# Replacements in a nanobody against a Sulfobacillus thioredoxin-like protein

The target was a thioredoxin-like fold domain-containing protein from Sulfobacillus. Its site combined a leucine-rich helix with charged strands and an acidic loop. All structures and binding effects described here were computed, not measured.

Target sequence: MAFLSDRDRQTLAEMFRDLKFPVHLELFINPDQEWSQHAQGILSEVVGLMPDLLHLETYHLEKNRLLAALYGVTAVPCIILRDKNEDDSGIRIIGIPAGYEFAVLVEDILDVSTGRNRLREKSLHYIRNLERDITMQVFVTPT

Starting nanobody: DVQLVESGGGLVQPGGSLRLSCAASESIFRGNVMAWYRQGPGEQRELVAVITPRGGTNYADSVKGRFTISRDNAKNMVYLLMSNLRPEDTAVYYCNRNNEPPWGQGTQVTVSS

A model of the two together, with the target as the first chain:
Amino acid sequence: MAFLSDRDRQTLAEMFRDLKFPVHLELFINPDQEWSQHAQGILSEVVGLMPDLLHLETYHLEKNRLLAALYGVTAVPCIILRDKNEDDSGIRIIGIPAGYEFAVLVEDILDVSTGRNRLREKSLHYIRNLERDITMQVFVTPT
Amino acid sequence: DVQLVESGGGLVQPGGSLRLSCAASESIFRGNVMAWYRQGPGEQRELVAVITPRGGTNYADSVKGRFTISRDNAKNMVYLLMSNLRPEDTAVYYCNRNNEPPWGQGTQVTVSS
Repeated sequence: MAFLSDRDRQTLAEMFRDLKFPVHLELFINPDQEWSQHAQGILSEVVGLMPDLLHLETYHLEKNRLLAALYGVTAVPCIILRDKNEDDSGIRIIGIPAGYEFAVLVEDILDVSTGRNRLREKSLHYIRNLERDITMQVFVTPT
Repeated sequence: DVQLVESGGGLVQPGGSLRLSCAASESIFRGNVMAWYRQGPGEQRELVAVITPRGGTNYADSVKGRFTISRDNAKNMVYLLMSNLRPEDTAVYYCNRNNEPPWGQGTQVTVSS
């Protein structure tokens, strides 16, 4: 199932030309829940745009309770970003990354990859033009 | 290709210590969270300890304070230092990336008086 439109793929591919260093996305899921499956599908498509720099690992929450506790993960789906040094960025995205939260995910990927937040306004403009209409409440925990 | 090799097990008295080693292929080890599991006689394999690439660790309650997981990223090695061993620690010990194949042969730890 394709989660990204062709226009969204083209826009993201252009934005991802600014990627500099590898980003490790770690996704905690419950594989029996549709929300987890959707988050996994979205992230798989996103990392597939730049497989040399974007890496995805998926953890079943119940099989990885020690790791989840170490990262403070209590709800799924939950996305954790690690930088080129494999340091935890502190960023947590909870729920399906859709609508505005997808824009946050993409900006966070770019910030982690470059070590900077100065592209935020330009990136948000492009991200907000992506044609995804998913309405949900998403909680983003500050580090 | 040999992908995971556990070693360092043996017979030890209660209260004793052992250090387990795991040599992993680069494809399994590099940049990945690694863990130790154990499987006692007639039991399911259980998660014992976990270590992140940057050295964050966590432990099952049954071994907390007695076991120490560590890693050497340059050598693709994971270690488990086991102290104050008890008969209930008797098991085959395995290292693994995400509780998924491939699995090594494991290393037997037997704690017996």

Numbering is sequential along each chain, not by an antibody scheme. Every replacement was in the binder, and each mutant was compared with the template, the best design up to that point.

## Leu31, Ser54 and Gly101

The first mutant changed glycine 31 to leucine, arginine 54 to serine and proline 101 to glycine. The Gly31 backbone had hydrogen-bonded to target Arg82, Arg54 had salt-bridged target Asp87, and Pro101 had no lasting contact. Predicted affinity was essentially unchanged, and the template stayed. Leu31 kept the hydrogen bond and added packing against target Glu86, perhaps offsetting the lost salt bridge.

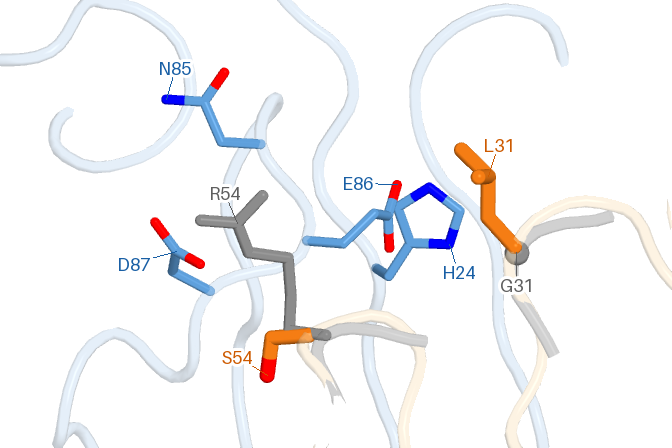
Glycine 31 to leucine and arginine 54 to serine near target Glu86 and Asp87, with old side chains gray, new ones orange and target residues blue. These views use one predicted model apiece and draw its polar contacts as dashes; the text goes by what most predictions agree on, which may be fewer bonds.

## Trp56, Val57 and Ile58

In CDR2, glycine 56 went to tryptophan, threonine 57 to valine and asparagine 58 to isoleucine. The first two had grazed target Leu70, while Asn58 had hydrogen-bonded to the backbone of target Leu66. Predicted affinity decreased sharply, and no reliable complex emerged. Isoleucine cannot supply that side-chain bond, and tryptophan may have crowded the helix.

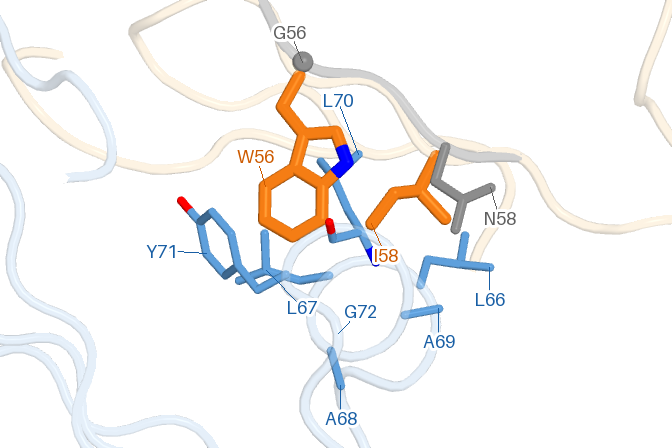
Glycine 56 to tryptophan and asparagine 58 to isoleucine, overlaid on the template's pose beside target Leu66 and Leu70.

## Leu54, Asn56 and Asn97

This mutant took arginine 54 to leucine, glycine 56 to asparagine and arginine 97 to asparagine. The arginines had paired with target Asp87 and Glu57, respectively, and Gly56 lay near target Leu70. A large decrease in predicted affinity followed, with the binder's placement uncertain. Removing both positive charges from an acidic surface was a plausible cause.

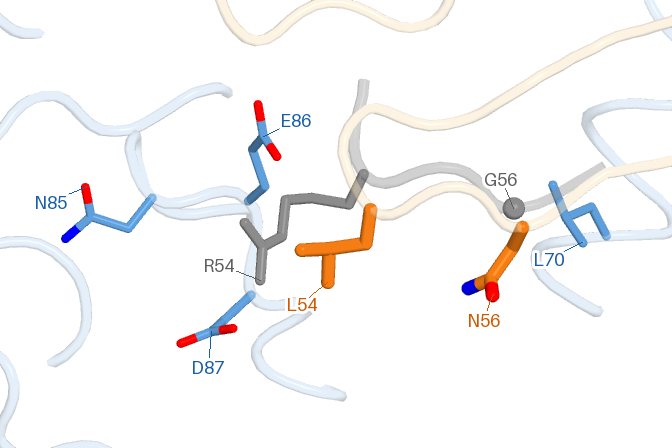
Arginine 54 to leucine and glycine 56 to asparagine near target Leu70 and Asp87.

## Met33, Tyr53 and Val58

Valine 33 to methionine, proline 53 to tyrosine and asparagine 58 to valine altered residues resting on target Leu67, Arg82 and Glu86, and Leu66, respectively. Predicted affinity decreased greatly, leaving no dependable pose. The larger side chains may not have fitted, and valine could not reproduce the Asn58 hydrogen bond.

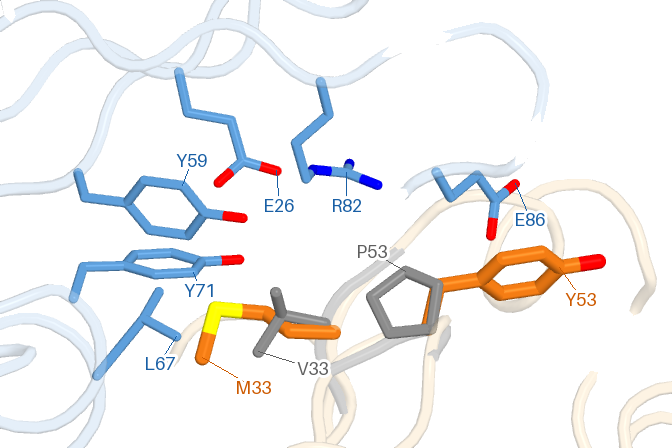
Valine 33 to methionine and proline 53 to tyrosine, overlaid on the template's pose near target Leu67, Arg82 and Glu86.

## Thr56 and Val98

Glycine 56 to threonine, near target Leu70, accompanied asparagine 98 to valine. Asn98 had hydrogen-bonded to target Glu57 and the backbone of target Thr58. The decrease in predicted affinity was steep and the docking unresolved. Valine lacks the amide for those bonds; alternatively, the loop may have needed glycine's flexibility.

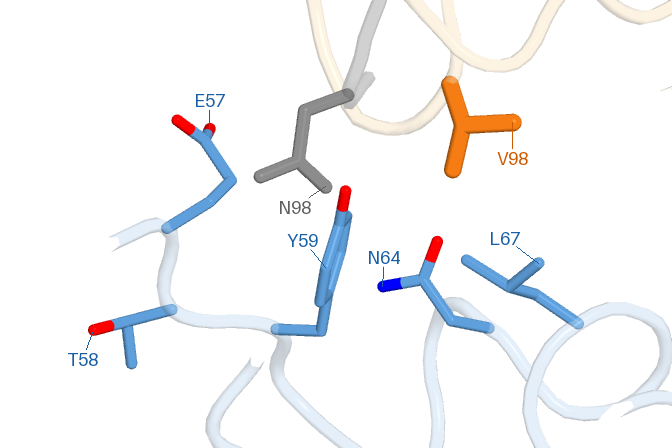
Asparagine 98 to valine beside target Glu57, Thr58 and Tyr59.

## Leu53 and Lys54

Proline 53 to leucine and arginine 54 to lysine changed residues that had lain against target Arg82, Glu86 and Asp87. Predicted affinity increased, and this mutant became the template. Both new residues packed against target Glu86, and Lys54 kept the salt bridge while hydrogen-bonding to the backbone of target Asn85. Binder Asn32 gained a bond to target Tyr71, although Gly31 and Thr52 lost contacts. The pair probably fitted the acidic loop better.

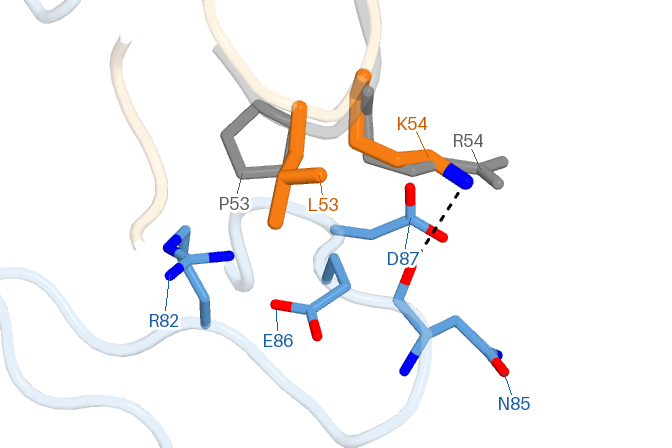
Proline 53 to leucine and arginine 54 to lysine near target Asn85, Glu86 and Asp87.

## Gly53 and Gly100

Leucine 53 to glycine came with glutamate 100 to glycine. Leu53 had leaned on target Glu86, whereas Glu100 only brushed target His60. Predicted affinity decreased. Gly53 scarcely reached the target, and binder Asn32 lost its hold on target Tyr71 and Arg82, suggesting that a side chain at 53 helped seat the loops.

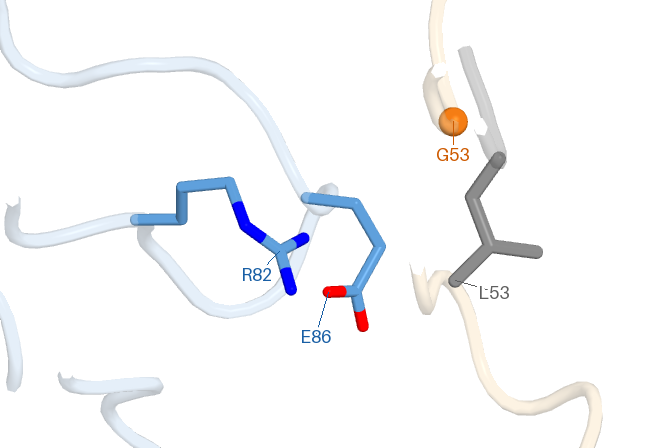
Leucine 53 to glycine near target Arg82 and Glu86.

## Ala32, Phe58 and Ile59

The replacements were asparagine 32 to alanine, asparagine 58 to phenylalanine and tyrosine 59 to isoleucine. The asparagines had hydrogen-bonded to target Tyr71 and Leu66, respectively; binder Tyr59 hardly met that leucine. Predicted affinity decreased markedly, without a credible binding mode. Losing both amides probably removed bonds that oriented the binder.

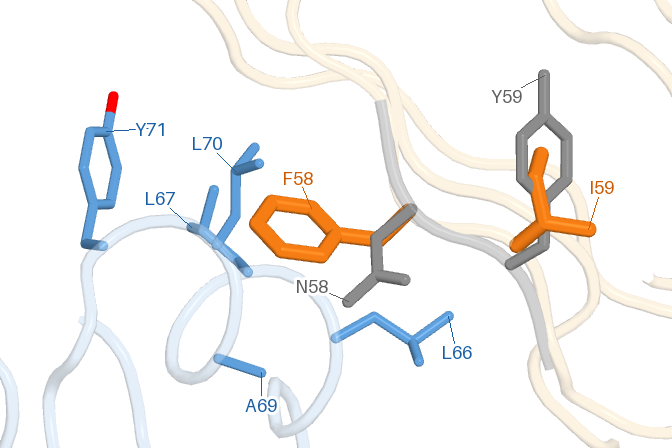
Asparagine 58 to phenylalanine and tyrosine 59 to isoleucine, overlaid on the template's pose along target Leu66 to Tyr71.

## Met50 and His54

Valine 50 to methionine was paired with lysine 54 to histidine. Val50 had packed against target Leu66, and Lys54 had engaged the acidic loop. Predicted affinity showed a large decrease, and the complex was poorly defined. Histidine is mostly uncharged, but serine had been tolerated there, so crowding by methionine may also have mattered.

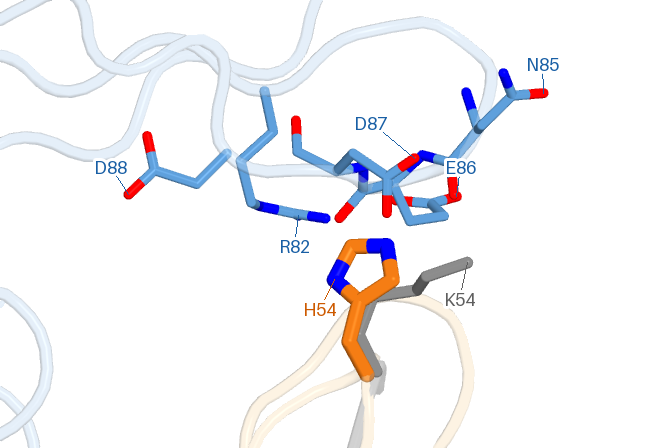
Lysine 54 to histidine, overlaid on the template's pose near target Asn85, Glu86 and Asp87.

## Tyr31, Leu59 and His100

Glycine 31 to tyrosine, tyrosine 59 to leucine and glutamate 100 to histidine affected residues only skimming target Glu57, Leu66 and His60, respectively. Predicted affinity decreased heavily, and no pose could be trusted. Such faint contacts did not explain the result.

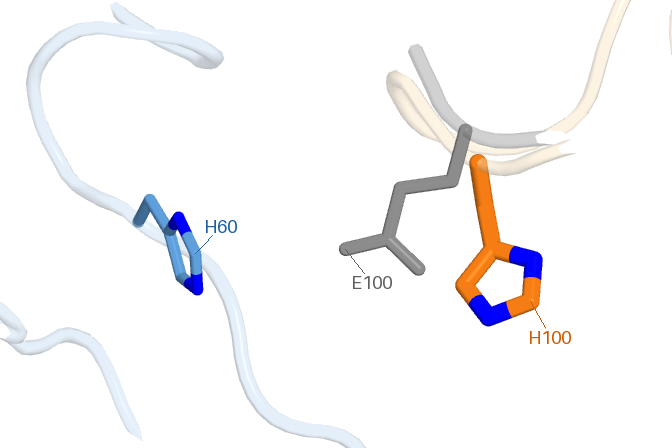
Glutamate 100 to histidine, overlaid on the template's pose beside target His60.

## Ile33, Phe50 and Glu59

Here valine 33 went to isoleucine, valine 50 to phenylalanine and tyrosine 59 to glutamate. The valines had covered target Leu67 and Leu66, with binder Tyr59 at the margin. The mutant's predicted affinity decreased sharply and its position was uncertain. The leucine patch may have had no room for larger partners.

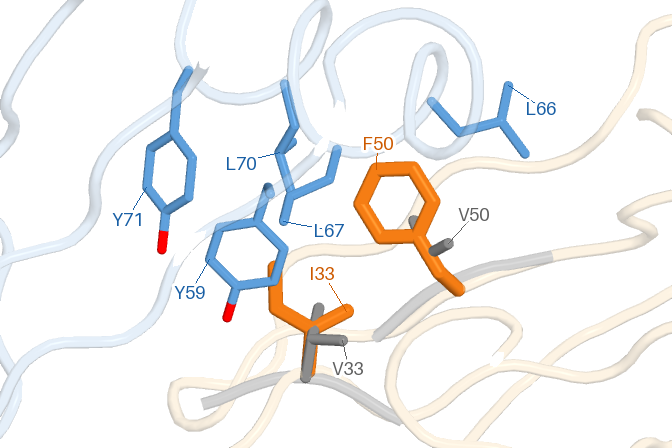
Valine 33 to isoleucine and valine 50 to phenylalanine, overlaid on the template's pose at target Leu66 and Leu67.

## Gly59, Phe97 and Trp99

This mutant combined tyrosine 59 to glycine, arginine 97 to phenylalanine and asparagine 99 to tryptophan. Arg97 had salt-bridged target Glu57; the others lightly touched target Leu66 and Lys63. Predicted affinity decreased. Trp99 packed against target Lys63, but this apparently did not repay the loss of the salt bridge and of binder Asn32's contacts with target Tyr71 and Arg82.

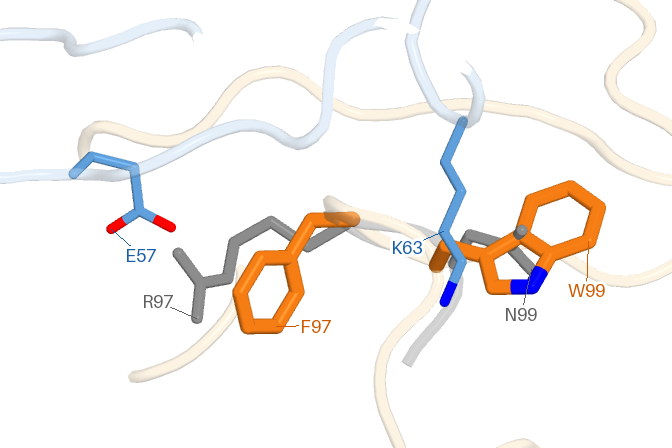
Arginine 97 to phenylalanine and asparagine 99 to tryptophan beside target Glu57 and Lys63.

## Arg32, Asp99 and Ser100

Asparagine 32 to arginine was made alongside asparagine 99 to aspartate and glutamate 100 to serine. Asn32 had contacted target Glu26, Tyr71 and Arg82, while the other two were peripheral. An increase in predicted affinity made this the template. Arg32 salt-bridged target Glu86, and Asp99 met target Lys63 through packing and a backbone hydrogen bond. Better charge matching was a likely reason, although no replacement was tested alone.

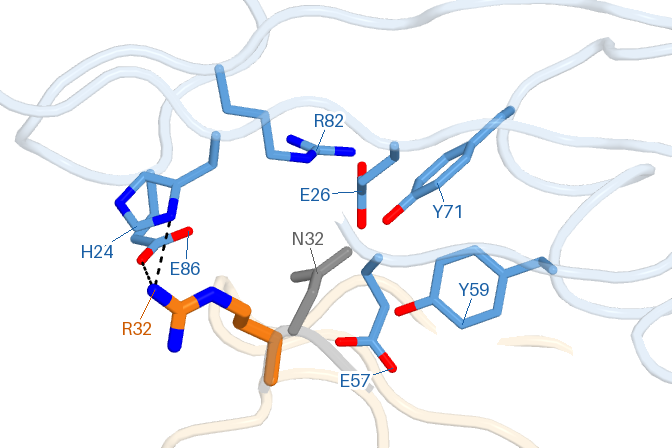
Asparagine 32 to arginine among target Glu26, Tyr71, Arg82 and Glu86.

## Leu29, Asp52 and His57

Phenylalanine 29 went to leucine, threonine 52 to aspartate and threonine 57 to histidine. Thr52 had rested on target Tyr71, Thr57 had grazed target Leu70, and Phe29 made no persistent contact. Predicted affinity increased, and all three were carried forward. Asp52 hydrogen-bonded to target Tyr71 and salt-bridged target Arg82. As the other two gained no contacts, it probably contributed most, outweighing the lost bond from binder Asn98 to target Thr58.

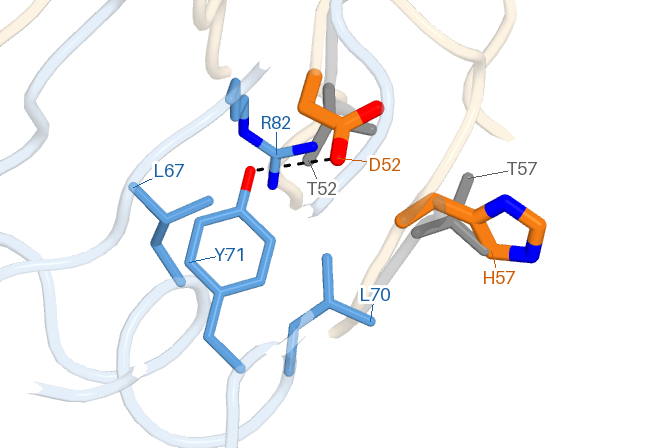
Threonine 52 to aspartate and threonine 57 to histidine near target Leu70, Tyr71 and Arg82.

## Pro53, Arg54 and Thr57

Leucine 53 to proline, lysine 54 to arginine and histidine 57 to threonine restored starting residues. Leu53 and Lys54 had held the acidic loop, and His57 bordered target Leu70. Predicted affinity decreased, although binder Arg97 and Asn98 regained polar contacts. Arg54 paired with target Asp87 but lacked the bond to target Asn85, again suggesting that leucine and lysine suited this loop better.

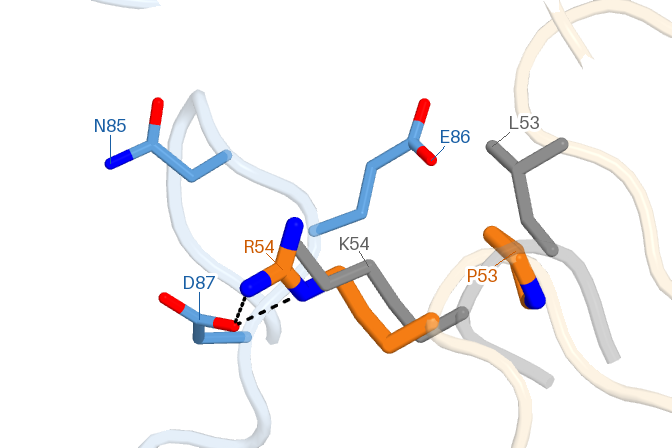
Leucine 53 to proline and lysine 54 to arginine near target Asn85, Glu86 and Asp87.

## Tyr32, Phe57 and Met59

The replacements were arginine 32 to tyrosine, histidine 57 to phenylalanine and tyrosine 59 to methionine. In this template, Arg32 hydrogen-bonded to target His24 and salt-bridged target Glu26 and Glu86; the others barely reached the helix. The outcome was a decrease in predicted affinity. Tyr32 merely packed against target Glu57, so the missing positive charge was the likeliest cause.

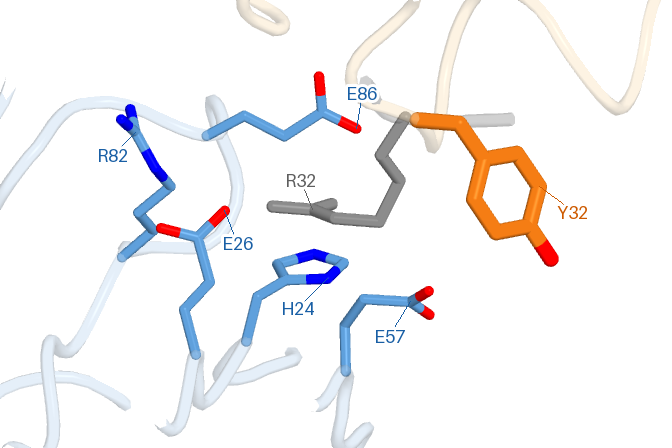
Arginine 32 to tyrosine near target His24, Glu26, Glu57 and Glu86.

## The final design and what the target favored

The best design carried Leu29, Arg32, Asp52, Leu53, Lys54, His57, Asp99 and Ser100. Its predicted affinity was far above that of the starting nanobody, and its interface was modelled with confidence.

Final sequence: DVQLVESGGGLVQPGGSLRLSCAASESILRGRVMAWYRQGPGEQRELVAVIDLKGGHNYADSVKGRFTISRDNAKNMVYLLMSNLRPEDTAVYYCNRNDSPPWGQGTQVTVSS

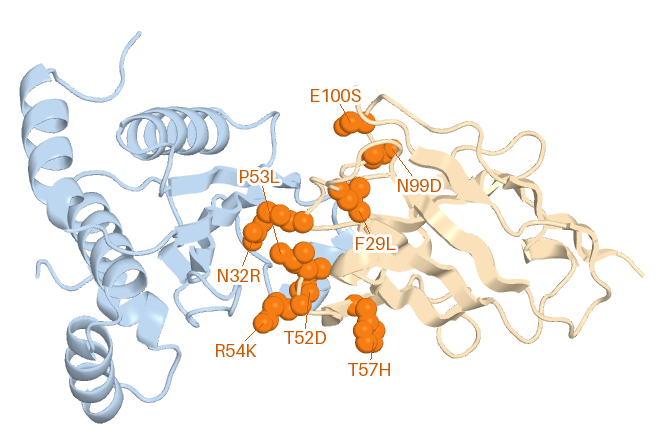
The final complex, with the target pale blue, the binder pale orange and side chains differing from the start as orange spheres.

The predictions favored a compact hydrophobic contact with matched charges beside it. Binder Val33, Leu47 and Val50 covered target Leu66 and Leu67, with the Asn58 amide bonding to the helix backbone. Binder position 32 suited a long cation reaching target Glu26 and Glu86, despite the nearby target Arg82, while position 52 suited a short acid facing that arginine and target Tyr71. Leucine at 53 and lysine at 54 fitted the acidic loop, and binder Asp99 lay against target Lys63.

The predictions argued against enlarging binder positions 33 and 50, replacing Gly56, putting hydrophobic residues at 58, or stripping the positive charges facing the target's acids. Because replacements were always made in groups, these preferences remained inferences for any single position.